Interviewer: The target is an antibiotic biosynthesis monooxygenase from Rhodobacterales: MYARITPYKMKPGSKDAAMKIMDKLKDQIMALPGQHSFLNVLDDKAGSGYVVSTTELSETSPETAEKIKGLWANFASYIEGQPQAHSFEVLADWKR

The starting antibody Fv, with each chain numbered sequentially, is: VH: EVQLVESGGGLIQPGGSLRLSCAASGLTLSNYDMSWVRQAPGKGLEWVSVLYTGGGTNYAGSVKGRFTISRDNSKNTLYLQMNSLRAEDTAVYYCARDGMFGFFDVWGQGTTVTVSS VL: DIQMTQSPSSLSASVGDRVTITCRASQSVDDYVNWYQQKPGKAPKLLIYATKNLQSGVPSRFSGSGSGTDFTLTISSLQPEDFATYYCQQVGSKGVRTFGPGTKVDIK

Predicted complex (target, then binder):
Amino acid sequence: MYARITPYKMKPGSKDAAMKIMDKLKDQIMALPGQHSFLNVLDDKAGSGYVVSTTELSETSPETAEKIKGLWANFASYIEGQPQAHSFEVLADWKR
Amino acid sequence: EVQLVESGGGLIQPGGSLRLSCAASGLTLSNYDMSWVRQAPGKGLEWVSVLYTGGGTNYAGSVKGRFTISRDNSKNTLYLQMNSLRAEDTAVYYCARDGMFGFFDVWGQGTTVTVSS
Amino acid sequence: DIQMTQSPSSLSASVGDRVTITCRASQSVDDYVNWYQQKPGKAPKLLIYATKNLQSGVPSRFSGSGSGTDFTLTISSLQPEDFATYYCQQVGSKGVRTFGPGTKVDIK
């Protein structure tokens, strides 16, 4: 199990618009190859957020990488700068 | 301060090979998609290749099969291996930070490749 | 692959002029266009990302607009440091990054 974690900075006042876009994209996000779970967290006061996506695949194909970029492009007007994904091995994933 | 510094350019004969390097500081290359972009003398910008964080690659049609993009994470350095060089490969070669939105927000200063008899 | 054109290919203008540069894609795209400035002997510099978003540190006299196939970069009051070549750029669905041919802005 692997994780991609993407820190981002939300522009002030953008939360509601970004959530509406995210809801429209849910099926495309969950259809990504190997996609296991998706968590998006935001400290709206600070504007700091993280997307945590878990996958069974250790590598992202070029085609999947471009699809992920296309999904993120829908948010370009609502976040500052260009988010960068970081890859991790999942050491523990405990759920009730 | 984020910096990208290209090196390895020079004069080479047609059919020759050359490897360009891009040393990064202030960023960890394995965390970013990285591209090479070139500019022939007096001409516009031409994208050459991208290396994705996941290890995949893509190339412009004009260089596919001849050029190979790679990185060495321990040296924080991006490479462009250029084989079967042609006169039309003469250009300044920039490395650039690519990213989630597909724009190039950090550029090196470029290294010059001249392919001439 | 999507072809990009820019208009005009070059122009001459005076300090204080309003300058408009257009970029056209060969097909309508859901993607957006980025804009770069390049001065002679220097690397390109990002000005505008995602059609209308001003990059940090770029003066507010630069603005971008457009949709579909037609995109515009505007300099509201040209300054001496703005004499440069300007490029638009997009990313196609197959991950090919494409630049326009450039627009050179010269002093009149």
């Amino acid at each position: 199990m692997y994780a991609r974690i993407t820190p981002y900075k939300m522009k002030p006042g953008s939360k509601d618009a970004a959530m509406k876009i995210m809801d429209k994209l849910k099926d495309q996000i969950m259809a990504l190859p190997g996609q296991h779970s998706f968590l998006n967290v935001l400290d709206d006061k600070a504007g700091s957020g993280y997307v945590v996506s878990t996958t069974e695949l250790s590598e992202t194909s070029p085609e999947t990488a471009e699809k992920i970029k296309g999904l993120w492009a829908n948010f370009a007007s609502y976040i500052e700068g260009q988010p960068q994904a970081h890859s991790f091995e999942v050491l523990a994933d405990w759920k009730r | 301060e984020v910096q990208l510094v290209e090196s390895g350019g020079g004069l080479i004969q047609p059919g020759g090979s050359l490897r360009l390097s891009c040393a990064a500081s202030g960023l960890t290359l394995s965390n970013y998609d990285m591209s090479w972009v070139r500019q022939a003398p007096g001409k516009g910008l031409e994208w050459v290749s991208v290396l994705y964080t996941g290890g995949g690659t893509n190339y412009a049609g004009s260089v596919k099969g001849r050029f190979t993009i790679s990185r060495d994470n321990s040296k924080n350095t991006l490479y462009l291996q250029m084989n079967s060089l042609r006169a039309e490969d003469t250009a300044v070669y920039y490395c650039a930070r690519d990213g989630m939105f597909g724009f190039f927000d950090v550029w090196g200063q470029g290294t010059t490749v001249t392919v001439s008899s | 692959d999507i072809q990009m054109t820019q208009s005009p290919s070059s122009l001459s203008a005076s300090v204080g002029d309003r300058v408009t540069i257009t970029c056209r894609a060969s097909q309508s795209v859901d993607d957006y266009v980025n804009w770069y400035q390049q001065k002679p002997g220097k690397a390109p510099k990002l000005l505008i990302y995602a059609t209308k978003n001003l990059q940090s540190g770029v003066p507010s006299r630069f603005s971008g607009s457009g949709s579909g196939t037609d995109f515009t970069l505007t300099i509201s009051s040209l300054q001496p440091e703005d004499f440069a070549t300007y490029y638009c750029q997009q990313v196609g669905s197959k991950g090919v990054r494409t630049f326009g041919p450039g627009t050179k802005v010269d002093i009149k």

Designer: All structures and binding outcomes here are computed predictions, not measurements.

Interviewer: The first round is heavy N31Q. What does that asparagine touch?

Designer: Heavy Asn31, in CDR-H1, rests against the target's His86 and hydrogen-bonds to it. With the swap, predicted binding is about the same. Gln31 keeps the packing without the bond, while heavy Thr53 gains a bond to the target's Ala85 backbone, perhaps compensating. The starting design remains the reference.

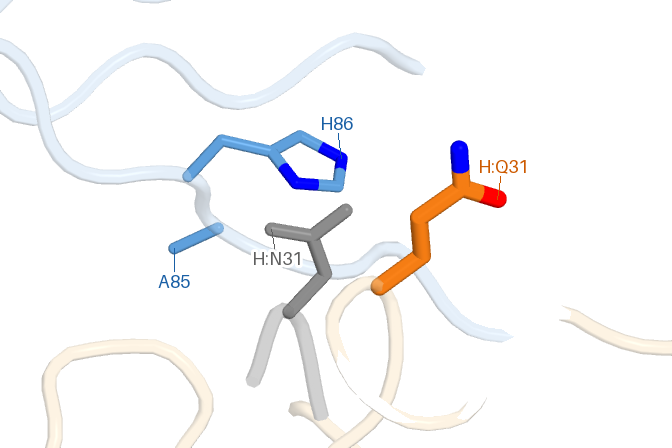
Heavy N31Q beside the target's Ala85 and His86, with the old side chain gray, the new one orange and target residues blue. Dashes in these pictures mark polar contacts in a single prediction; the text goes by what most predictions agree on, which may be fewer bonds.

Interviewer: What about its neighbor, heavy Y32R?

Designer: Heavy Tyr32 lies against Gln84 in a target loop. The prediction is essentially unchanged, so the reference stays. Arg32 covers the same glutamine, and heavy Asp33 picks up hydrogen bonds to it. An aromatic ring seems optional here.

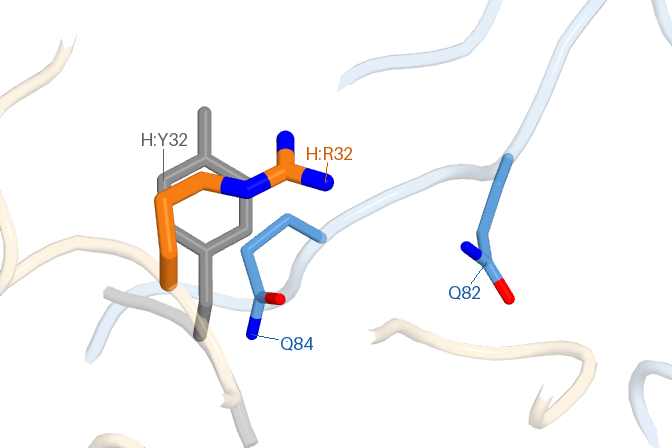
Heavy Y32R with the target's Gln82 and Gln84.

Interviewer: And heavy F103Y, in CDR-H3?

Designer: Heavy Phe103 leans on the target's Gln82 and bonds to it through its own backbone. The variant is predicted to bind more tightly and becomes the reference. Tyr103 keeps those contacts and adds hydrogen bonds to the backbone of Gly81 and Gln82. The hydroxyl probably helps secure that target loop, although heavy Asp98 loses its salt bridge to the target's Lys69.

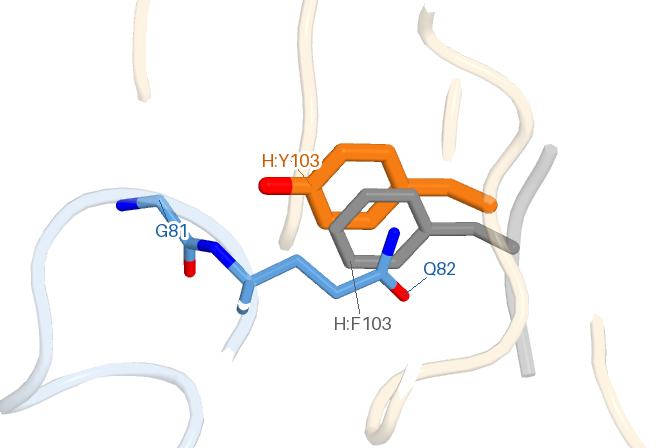
Heavy F103Y with the target's Gly81 and Gln82.

Interviewer: What happens with light Y49L?

Designer: Light Tyr49, a framework residue, hydrogen-bonds to the target's Gly81 backbone in the reference. This design is predicted to bind more weakly, and the swap is dropped. Leu49 only grazes the target's Ala76, and heavy Thr53 and Met100 lose their bonds to the target backbone. A shorter, nonpolar side chain may suit this edge poorly.

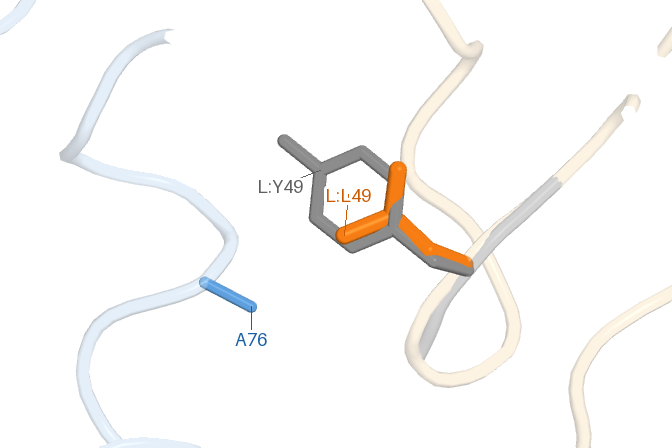
Light Y49L near the target's Ala76, with the old binder laid onto the new pose.

Interviewer: How does heavy D33E fare?

Designer: Heavy Asp33 forms a salt bridge with Lys69 on the target's helix, and its backbone bonds to Gln84. Tighter binding is predicted, making this the new reference. Glu33 keeps both interactions, and heavy Tyr52 regains contact with the target's Pro62. The extra methylene may let the acid reach the lysine more comfortably, though the contacts alone don't explain the gain.

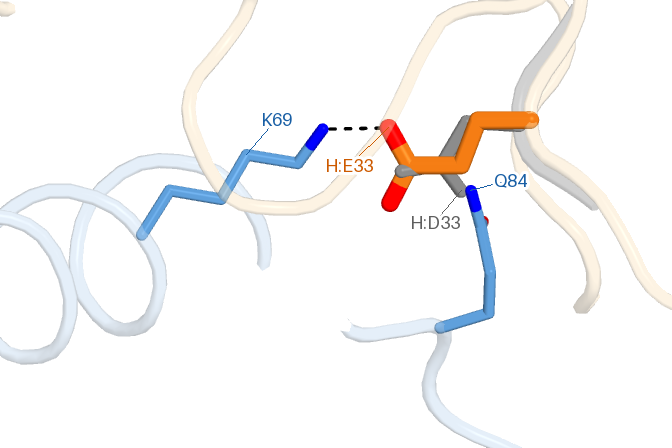
Heavy D33E with the target's Lys69 and Gln84.

Interviewer: Take light K94G, in CDR-L3.

Designer: Light Lys94 only brushes the target's Glu66. Predicted binding holds steady, as does the reference. Gly94 is just as peripheral, which suggests the lysine contributes little despite the opposite charge nearby.

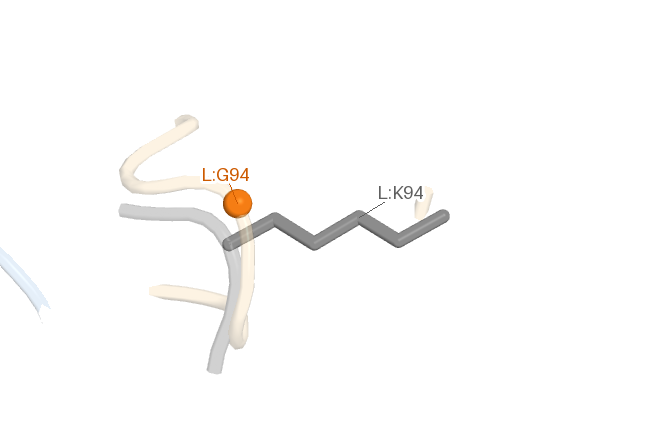
Light K94G, with no target residue close enough to be drawn.

Interviewer: What does heavy F101R do?

Designer: Heavy Phe101 nestles between the target's helix and loop, against Trp72, Ala73, Ala76, Ile79, Gln82 and Pro83, with its backbone bonded to Gln82. The variant is predicted to bind far more weakly and is discarded. The pose shifts, and Arg101 instead pairs with the target's Glu66 and touches Gly70. A charged group probably cannot settle into that largely hydrophobic patch, and the new salt bridge doesn't make up for leaving it.

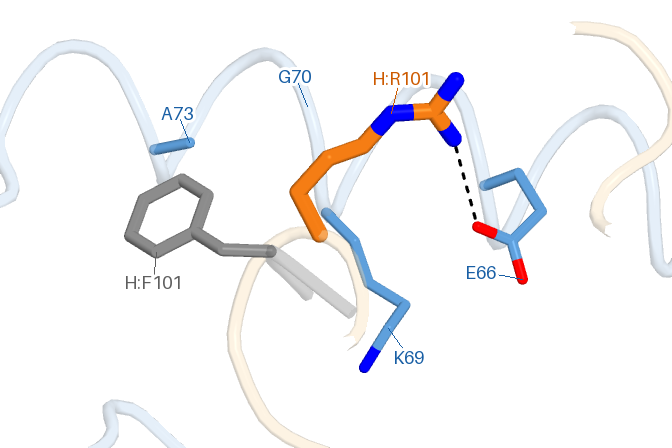
Heavy F101R with the target's Glu66, Lys69, Gly70 and Ala73, the old binder laid onto the new pose.

Interviewer: And light Y49K?

Designer: In the present reference, light Tyr49 only skims the target's Lys11, Ala76, Ile79 and Gly81. There is no appreciable change in predicted binding, so tyrosine stays. Lys49 just reaches Gly81. Its flexible, polar tip may suit this edge better than leucine, but the references differ, and the contacts don't settle it.

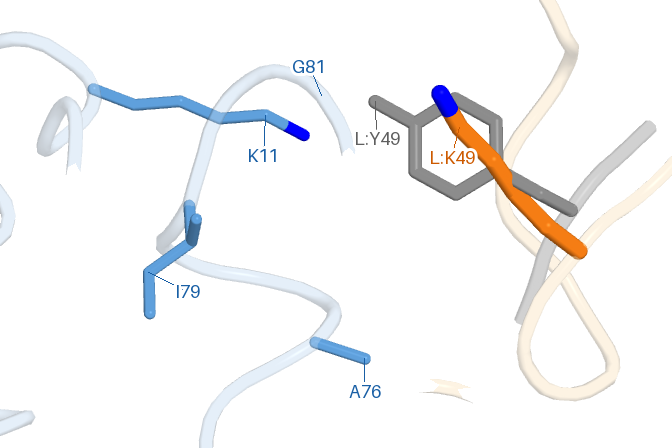
Light Y49K with the target's Lys11, Ala76, Ile79 and Gly81.

Interviewer: What about heavy F101Y?

Designer: That adds a hydroxyl to the ring lodged between the target's helix and loop. The design is predicted to bind more weakly, and the reference keeps Phe101. Tyr101 still meets the target's Trp72, Ala73 and Ala76, but loses Ile79, Pro83 and Gln82, backbone bond included. The hydroxyl likely fits poorly in these nonpolar surroundings and eases the ring away from the loop.

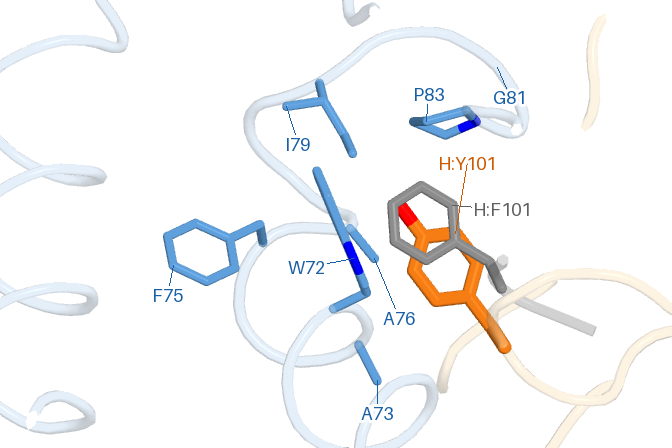
Heavy F101Y with the target's Trp72, Ala73, Phe75, Ala76, Ile79, Gly81 and Pro83.

Interviewer: Suppose heavy E33Y and heavy F101L come together?

Designer: Heavy Glu33 holds the target's Lys69 and Gln84, while Phe101 fills the hydrophobic patch. The pair is predicted to bind about as well as the reference, and neither swap is kept. Tyr33 retains the backbone bond to Gln84 without the salt bridge. Leu101 touches Trp72, Ala73 and Gln82 and preserves its backbone bond. Heavy Met100 also spreads onto the target's Gln84 and Ala85. Leucine may be tolerable because it is nonpolar, but the two effects cannot be separated.

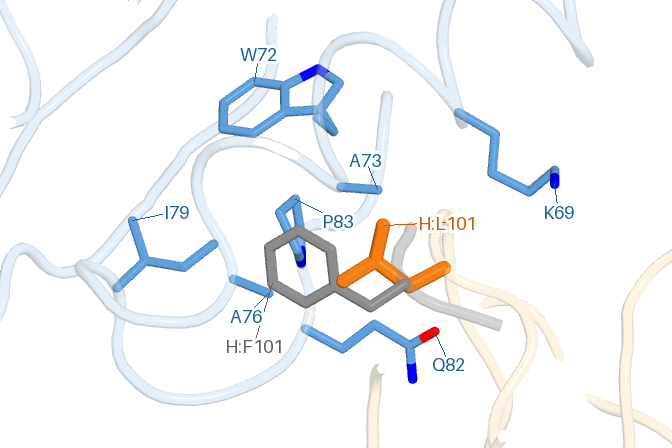
Heavy F101L with the target's Lys69, Trp72, Ala73, Ala76, Ile79, Gln82 and Pro83.

Interviewer: How about heavy Y32Q?

Designer: Heavy Tyr32 still sits against the target's Gln84. Predicted binding comes out level, leaving the reference in place. Gln32 keeps the packing and adds a hydrogen bond to Gln84, to no evident benefit. As with arginine, this position appears accommodating.

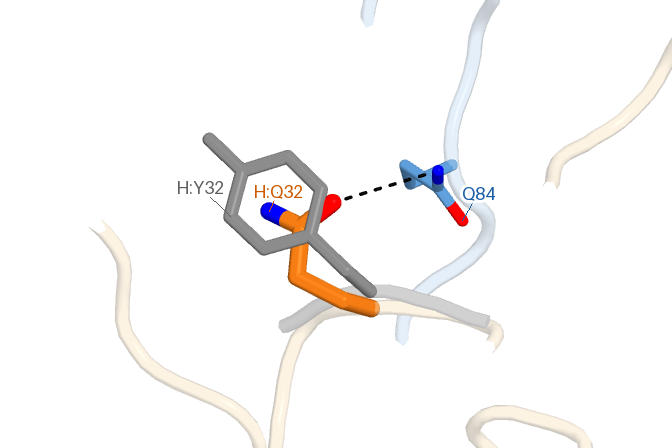
Heavy Y32Q with the target's Gln84.

Interviewer: And heavy M100W?

Designer: Heavy Met100 fits against the target's Lys69, Trp72 and Pro83, and shares a backbone-to-backbone bond with Pro83. Much weaker binding is predicted, so methionine stays. Trp100 touches Ile68, Trp72 and the stretch from Pro83 to Ala85, and makes new hydrogen bonds. Yet it leaves Lys69, and heavy Glu33, Thr53 and Asp98 lose their bonds to the target's loop. The rigid indole probably gains its contacts by displacing its neighbors.

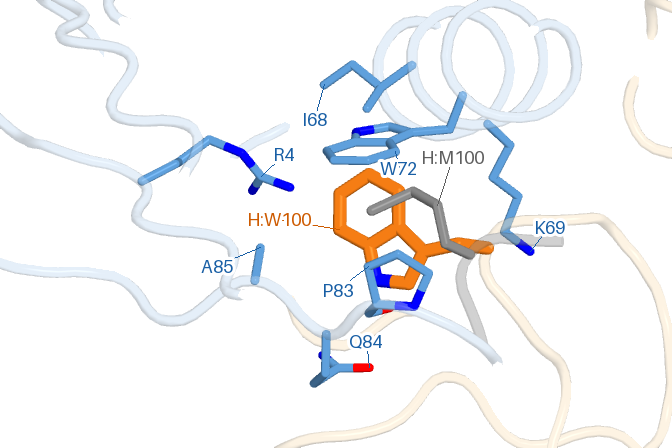
Heavy M100W with the target's Arg4, Ile68, Lys69, Trp72, Pro83, Gln84 and Ala85.

Interviewer: What comes of heavy G99R?

Designer: Heavy Gly99 bonds through its backbone to the target's Lys69. This variant is predicted to bind far more weakly and is set aside. Its placement is too uncertain to read contacts from. Arginine might crowd CDR-H3, disturb a backbone shape that needs glycine, or repel the lysine.

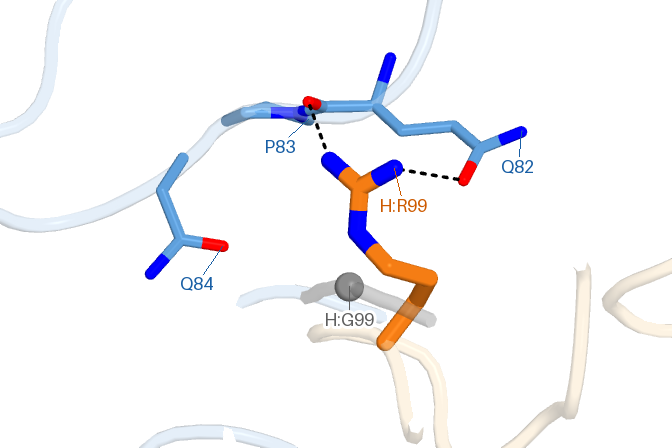
Heavy G99R with the target's Gln82, Pro83 and Gln84.

Interviewer: What about heavy Y103I?

Designer: Heavy Tyr103 rests on the target's Gln82, bonding to it and to the Gly81 backbone. With isoleucine, the design is predicted to bind more weakly, so the reference stands. Ile103 still touches Gln82 but loses both bonds. Since phenylalanine also trails tyrosine, a ring carrying a hydroxyl seems the best fit of those tried.

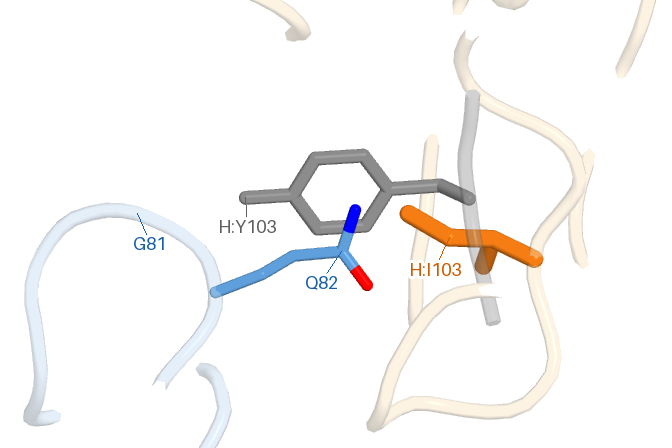
Heavy Y103I with the target's Gly81 and Gln82.

Interviewer: And heavy E33P together with heavy T57D?

Designer: Heavy Glu33 links the target's Lys69 and Gln84, while heavy Thr57, in CDR-H2, hardly reaches Pro62. The pair is predicted to bind much more weakly, and neither is carried forward. No reliable pose emerges. Proline lacks both the charge and the backbone amide hydrogen, and may distort CDR-H1, but Asp57 could also be responsible.

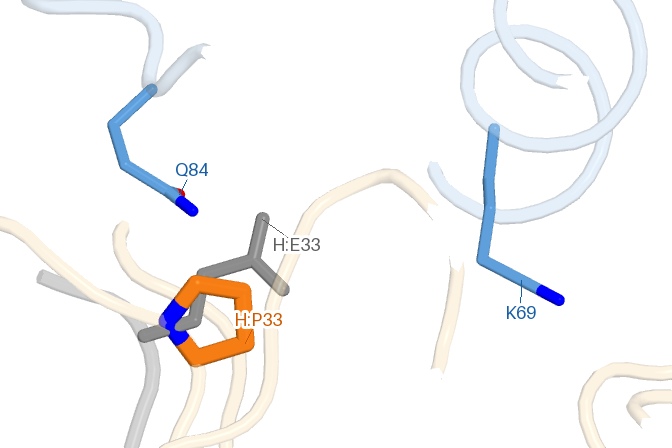
Heavy E33P with the target's Lys69 and Gln84.

Interviewer: How do heavy G102N and light Y32F fare together?

Designer: Heavy Gly102 offers only a backbone bond to the target's Gln82, and light Tyr32, in CDR-L1, lies against Ala73. This design is predicted to bind more tightly and becomes the reference. Asn102 keeps the backbone bond and adds hydrogen bonds to the target's Glu66 and Lys69, while light Phe32 stays on Ala73. An amide can both donate and accept, which plausibly suits those opposite charges, but neither swap appears alone, so the credit belongs to the pair.

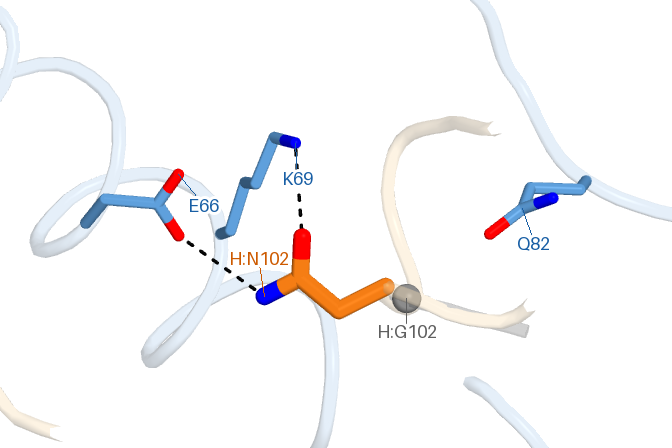
Heavy G102N with the target's Glu66, Lys69 and Gln82.

Interviewer: Which design is best overall?

Designer: That one, carrying heavy D33E, G102N and F103Y plus light Y32F. It has a confidently modelled interface and is predicted to bind far more tightly than the start. Its sequence is: VH: EVQLVESGGGLIQPGGSLRLSCAASGLTLSNYEMSWVRQAPGKGLEWVSVLYTGGGTNYAGSVKGRFTISRDNSKNTLYLQMNSLRAEDTAVYYCARDGMFNYFDVWGQGTTVTVSS VL: DIQMTQSPSSLSASVGDRVTITCRASQSVDDFVNWYQQKPGKAPKLLIYATKNLQSGVPSRFSGSGSGTDFTLTISSLQPEDFATYYCQQVGSKGVRTFGPGTKVDIK

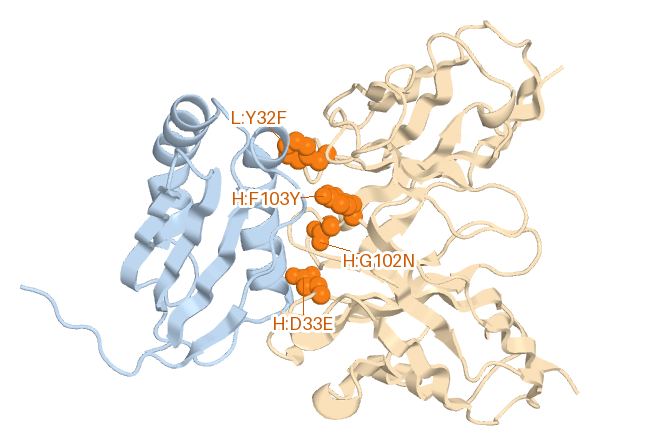
The whole final complex, with the target pale blue, the binder pale orange and side chains that differ from the start as orange spheres.

Interviewer: So what does this target want from a binder?

Designer: The predictions favor a CDR-H3 that grips both the helix and the loop from Gly81 to Ala85. That means glycine at heavy 99, flexible methionine at 100, nonpolar phenylalanine at 101 against the patch around the target's Trp72, and tyrosine at 103 reaching the loop's backbone.

The target's Glu66 and Lys69 get polar partners. Glutamate is favored over aspartate at heavy 33, and asparagine at heavy 102 is favored in combination with light Phe32. Heavy Tyr52 and light Arg97 also hold Glu66, though neither is varied. Heavy 31 and 32 and light 94 appear tolerant.

The predictions disfavor charge or a hydroxyl at heavy 101, tryptophan at 100, arginine at 99, isoleucine at 103, leucine at light 49, and heavy Pro33 combined with Asp57. New contacts seem worth little when they cost the existing hydrogen bonds to the target's loop.